Side-chain changes in a nanobody designed against a cysteine hydrolase family protein

The target is a cysteine hydrolase family protein from Bacillota, possibly just one domain of it: MSKLLVVVDYQNDFVSGSLGFDGAEELEDPIKNRVLEYLSAGDDVVYTLDTHKDNYLQSNEGHNLPIEHCIIGTKGHELYGSIKDLLKEKKIIYKIYVWI

The starting binder is a nanobody (VHH) of 119 residues: QVQLQESGGGLVQSGGSLRLSCAASRNSLPLNAWGWYRQAPGNQRELVASINYVGITFYVDSVKGRFTISRDIAENTVYLQMNSLNPEDTAVYYCKGRYANRAGELIYWGKGTQVTVSS

Numbering runs sequentially along each chain, with no antibody scheme. All structures and effects on binding here are computed predictions, not measurements.

The nanobody sits mainly on a target loop running from G17 to G23. Binder K96 forms a salt bridge with target D22, binder Y37 and S50 hydrogen-bond to that residue, and binder L47 packs against it. Target F21 lies against binder A33, N52 and I56, while binder N52 and R98 hydrogen-bond to the target backbone nearby. Binder F58 rests on target G23 and E26, and binder N32, Y53 and V54 meet a second target loop at L65 and I67.

Each round changes the binder and is compared with the reference, the best design so far.

Round 1 is N52->Q/R98->L. In CDR2, N52 hydrogen-bonds to the backbone of target L19 and packs on F21. In CDR3, R98 bonds to the backbone of target S16, G17 and G20. The pair is expected to hurt badly and is dropped. No reliable pose emerges. Leucine cannot replace arginine's hydrogen bonds and glutamine may overreach, so either could be responsible.

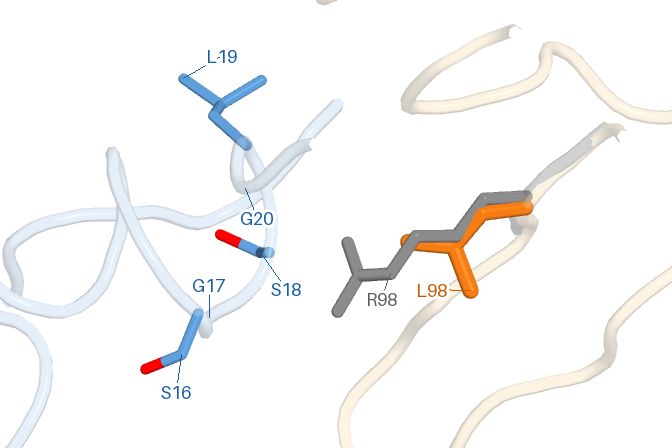
R98->L beside target S16 to G20, with the variant laid onto the earlier pose; in close-ups the old side chain is gray, the new one orange and the target blue. The close-ups each come from a single predicted structure, whose polar contacts are dashed; the description keeps to bonds found in a majority of the models.

Round 2 tries S50->A/F58->L/R102->H. S50 packs on target D22 and bonds to its backbone, F58 lies on target G23 and E26, and R102 only grazes target E68. By the model, this variant is far less likely to bind, and it is set aside. Its placement is uncertain. Losing the serine hydroxyl or the flat aromatic face may matter, but the effects cannot be separated.

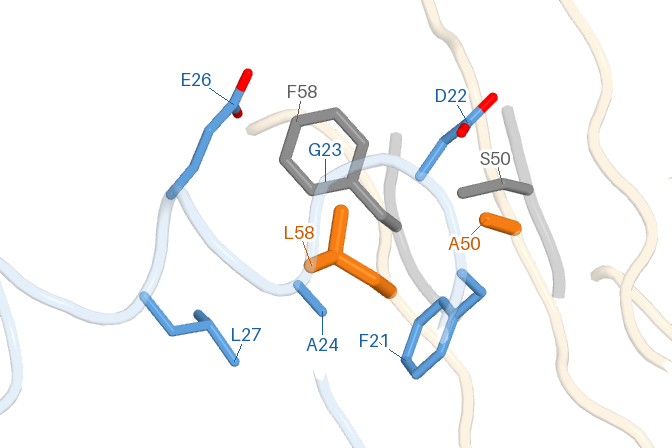
F58->L and S50->A near target F21, D22, G23 and E26.

Round 3 makes Y53->E/R102->G. Y53 in CDR2 packs against target L65 and I67, while R102 is at the fringe by target E68. The changes are expected to hurt greatly, so the starting design remains the reference. The model finds no convincing complex, plausibly because a carboxylate is a poor partner for those hydrophobic side chains.

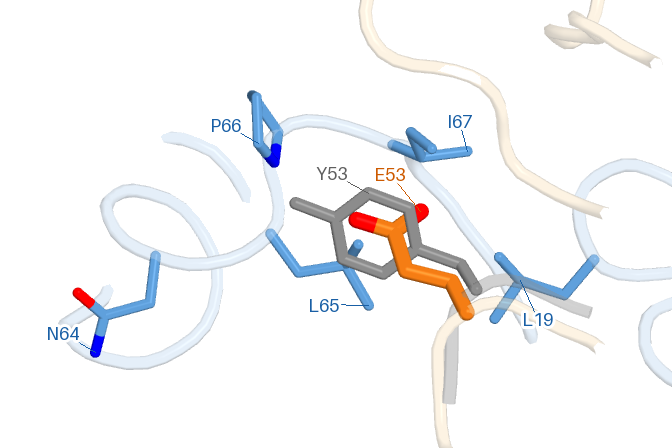
Y53->E near target L65, P66 and I67.

Round 4 brings P30->I/V54->A. P30 in CDR1 has no steady contact with the target, and V54 packs on target L65. The pair is expected to help and becomes the reference. I30 brushes target P66, A54 lightly touches target L19 and L65, and binder N32 gains a hydrogen bond to the backbone of target S18. Removing the proline may let CDR1 settle, or the smaller alanine may allow a closer fit.

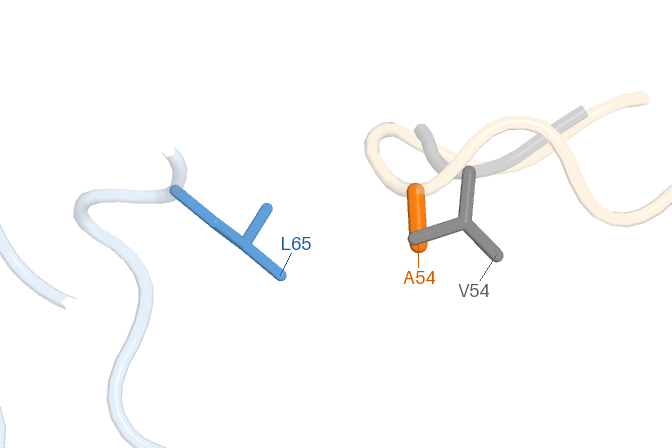
V54->A beside target L65.

Round 5 is Y53->Q/I56->A/F58->M, all in CDR2. In the reference, Y53 covers target L65, P66 and I67, I56 packs on target F14 and F21, and F58 spans target F21, G23 and E26. The variant is less likely to bind, by the model, and is not kept. Q53 loses P66, A56 loses F14 and M58 loses E26. Smaller or more flexible side chains seem to cover this surface less fully.

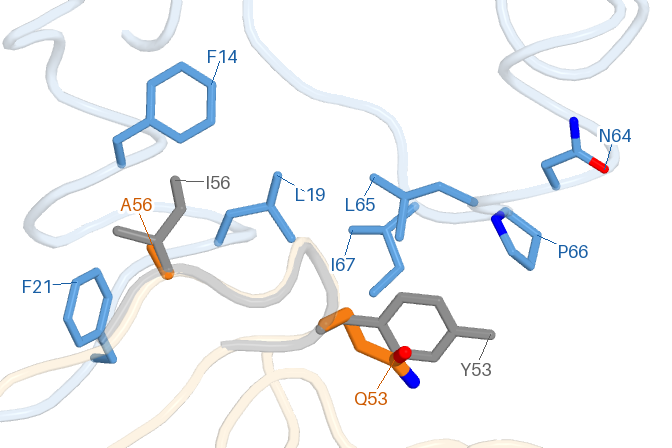
Y53->Q and I56->A near target F14, F21 and L65 to I67.

Round 6 combines N32->K/F58->T/R98->P. N32 bonds to the target's S18 backbone and packs on I67, F58 lies across target F21, G23 and E26, and R98 bonds to the target loop's backbone. Together the changes are expected to hurt severely and are discarded. There is no dependable pose to inspect. Proline donates no hydrogen bonds and may distort CDR3, though the other changes also replace interface residues.

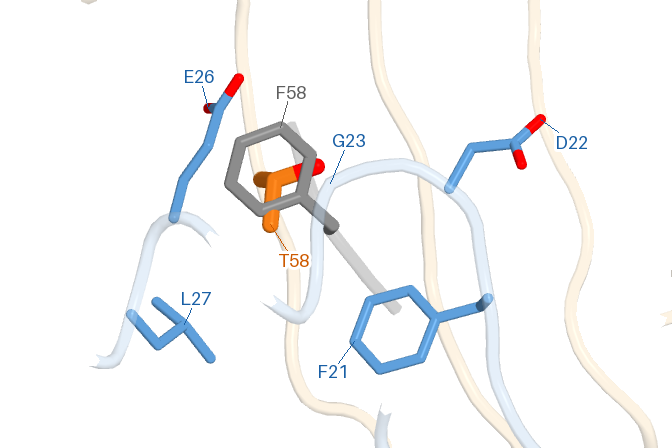
F58->T near target F21, G23 and E26.

Round 7 tests S50->E/N52->L. These residues hydrogen-bond to the backbone of target D22 and L19, respectively, and pack on D22 and F21. The model makes binding much less likely, and the reference stands. The variant cannot be placed with confidence. Glutamate would put a negative charge beside D22, and leucine lacks the amide that reaches L19.

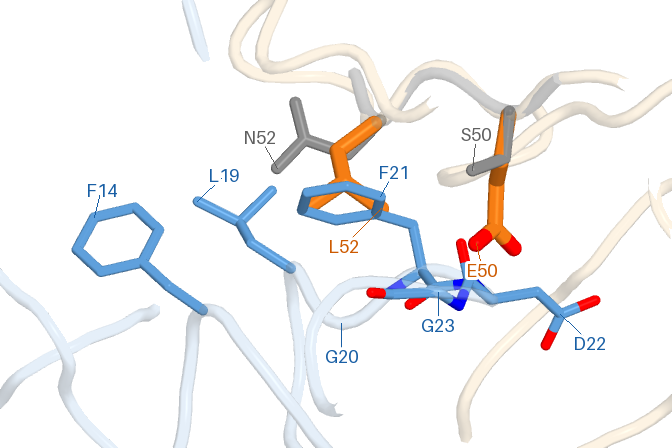
S50->E and N52->L near target L19 to D22, with the variant laid onto the earlier pose.

Round 8 is I30->V/Y53->L/K96->N. I30 just reaches target P66, Y53 packs on target L65 to I67, and K96 pairs with target D22. This set is expected to hurt a great deal and is dropped. No trustworthy pose results. A short, neutral asparagine cannot keep the salt bridge, which is one likely cause; the loss of the ring at 53 is another.

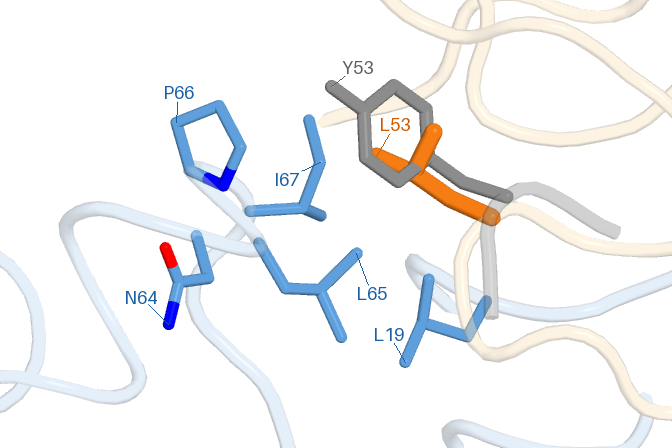
Y53->L near target L65, P66 and I67.

Round 9 makes a single change, A100->I, at a CDR3 position with no steady target contact. The variant is more likely to bind, by the model, and takes over as the reference. I100 packs on target S18, although binder N32 loses its packing on target I67. The larger side chain probably fills open space at the edge of the interface, beside the loop that R98 holds.

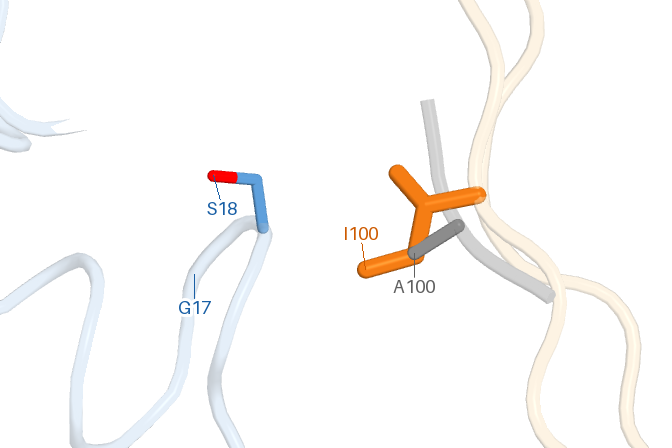
A100->I beside target G17 and S18.

Round 10 pairs A54->F/R98->K. A54 now packs on target L65, and R98 bonds to the backbone of target S16, G17 and G20. The pair is expected to hurt heavily and is not carried forward. F54 packs on target F14 and L19 instead, and K98 keeps only the bond to G20. Binder N52 loses its bond to L19, and binder Y53 loses P66 and I67. The new ring may displace CDR2, and lysine probably cannot span the backbone as arginine's broad guanidinium does.

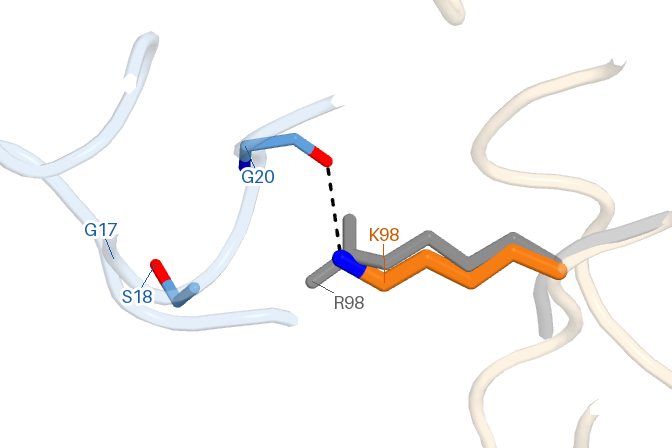
R98->K near target G17, S18 and G20, with the old binder laid onto the new pose.

Round 11 is Y53->F/A54->Y/K96->Y. Y53 lies on target L65 to I67, A54 on target L65, and K96 forms the salt bridge to target D22. Binding is far less likely, by the model, so the reference is unchanged. F53 keeps the same partners, Y54 adds target F14, and Y96 hydrogen-bonds to and packs on D22. Binder N32 regains I67, while binder S50 stops packing on D22. A neutral hydrogen bond may be a poor substitute for the charge pair, and position 54 again carries a bulky ring.

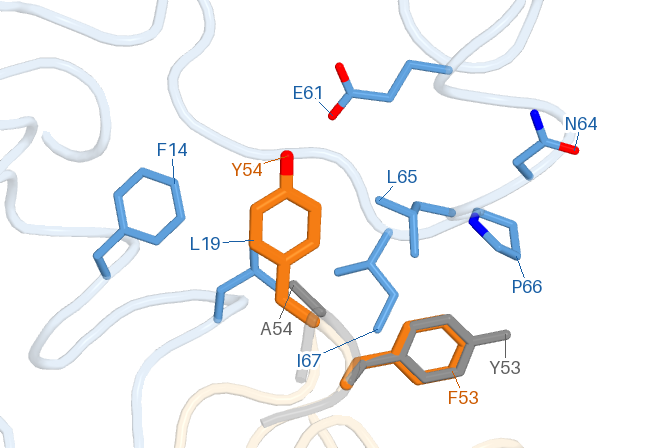
Y53->F and A54->Y near target F14, L19 and L65 to I67.

Round 12 changes only N52->R, replacing the amide that bonds to the target's L19 backbone and packs on F21. It is expected to hurt sharply and is rejected. The model offers no credible pose. Arginine can donate hydrogen bonds, so the trouble is probably its length or charge. A close fit for asparagine would also agree with the earlier glutamine and leucine variants.

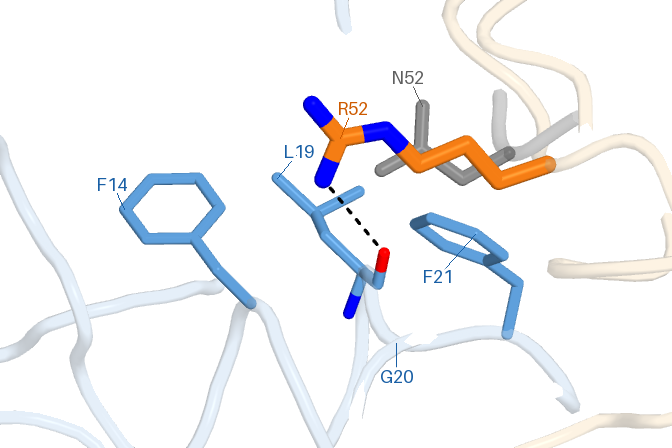
N52->R near target F14 and L19 to F21.

Round 13 tries I51->L, at a CDR2 residue that hardly touches target F21. The variant is about as likely to bind, by the model, and the reference keeps I51. L51 is just as marginal. Binder N32 gains packing on target I67, and binder N52 and A54 on target L19, with no clear benefit. A similar side chain is presumably tolerated because it contributes so little to the interface.

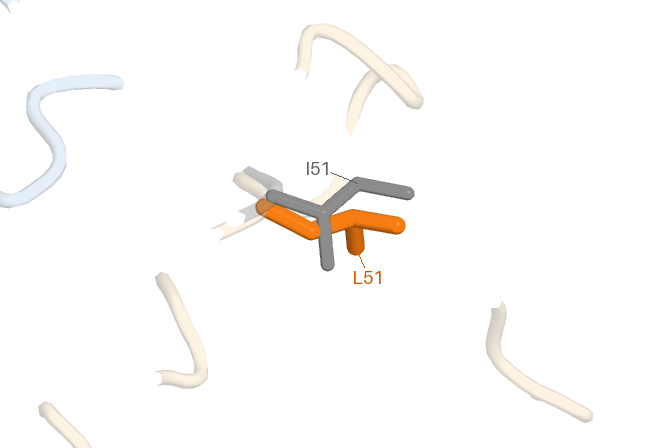
I51->L, with no target residue close enough to be drawn.

Round 14 introduces S28->N/I56->L/A103->Y. I56 packs on target F14 and F21, while S28 in CDR1 and A103 in CDR3 make no steady target contact. The set is expected to help, and all three changes enter the reference. L56 has the same partners, and N28 and Y103 still lack steady contact. Leucine may fit the phenylalanines better, but the contacts do not explain the gain.

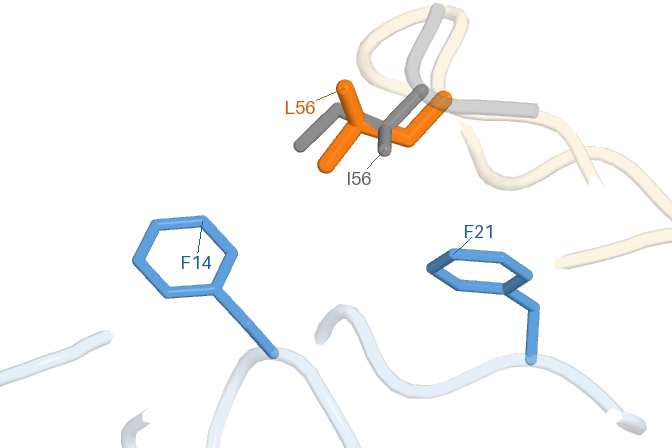
I56->L beside target F14 and F21.

Round 15 is Y53->V/K96->N, replacing the ring on target L65 to I67 and the lysine paired with target D22. By the model, the variant is much less likely to bind, and it is dropped. Its pose is unresolved. As in round 8, the charge and the ring go together, so their contributions remain entangled.

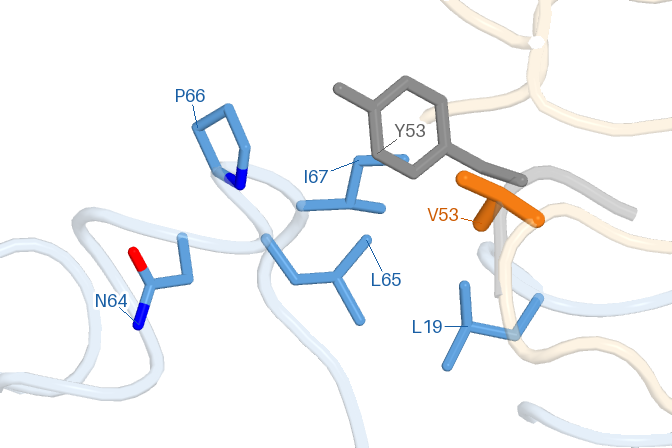
Y53->V near target L65, P66 and I67.

Round 16 makes A33->F alone, where a small CDR1 side chain packs on target F21. The change is expected to hurt substantially, and A33 stays. F33 contacts both F21 and D22, but binder R98 loses its bond to target G20, and binder I30 loses the packing on target I67 that it has in the reference. The ring probably crowds the center of the interface and shifts its neighbors.

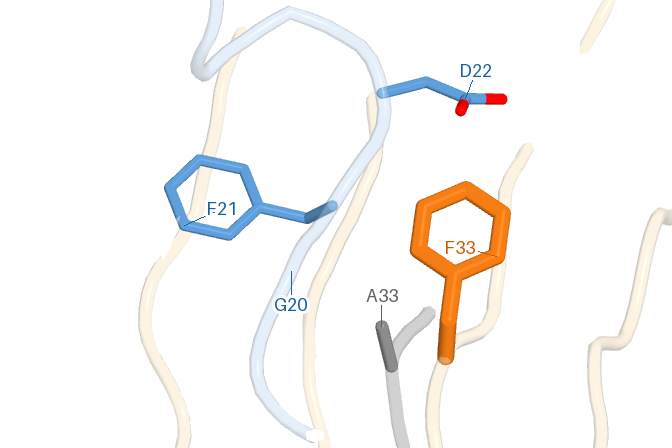
A33->F near target G20, F21 and D22.

Round 17 tests N32->L/R98->I. N32 bonds to the target's S18 backbone and again packs on I67, and R98 bonds to the backbone of target S16, G17 and G20. The model rates binding far less likely, and the reference holds. No clear pose forms. Neither hydrocarbon side chain can hydrogen-bond, which probably leaves the target's backbone without partners.

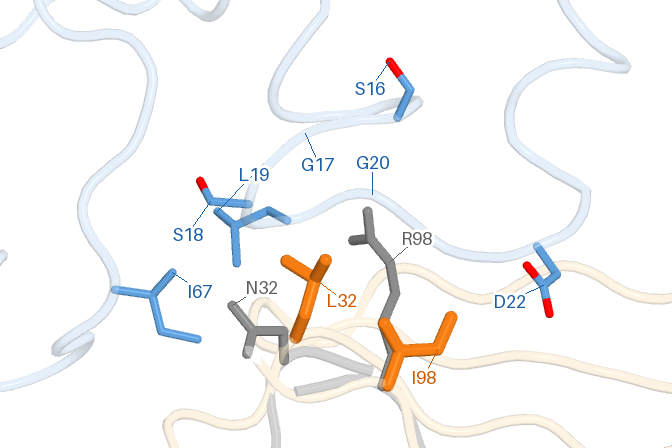
R98->I and N32->L near target S16 to G20 and I67, with the variant laid onto the earlier pose.

The best design is the reference from round 14, carrying S28->N/P30->I/V54->A/I56->L/A100->I/A103->Y. By the model, it is far more likely to bind than the start, and its interface is predicted with confidence. Its sequence is: QVQLQESGGGLVQSGGSLRLSCAASRNNLILNAWGWYRQAPGNQRELVASINYAGLTFYVDSVKGRFTISRDIAENTVYLQMNSLNPEDTAVYYCKGRYINRYGELIYWGKGTQVTVSS

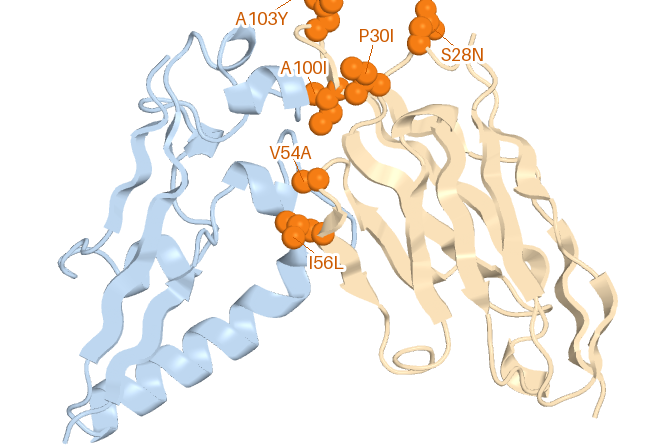
The whole final complex, with the target pale blue, the binder pale orange and side chains that differ from the start as orange spheres.

The predictions favor a binder that meets the target's S16 to G23 stretch with well-fitted polar groups. That means arginine at binder position 98, asparagine at 32 and 52, and serine at 50 for the backbone, with K96 supplying a positive charge for target D22, flanked by binder Y37 and L47. Of these positions, only 52 was changed alone, so the case for the others rests on contacts and combined changes.

Around this center, the predictions favor hydrophobic cover: Y53 on target L65 to I67, L56 on target F14 and F21, F58 on target F21, G23 and E26, and I30 on target I67. Isoleucine at binder position 100, against target S18, is the one gain traced to a single change. Small side chains appear to suit binder positions 33 and 54.

The predictions argue against bulky rings at those two positions, arginine at 52, an acid near target D22, and giving up the salt bridge or backbone hydrogen bonds. Extra contact is expected to help at the edge of the site, as long as the polar center stays in place.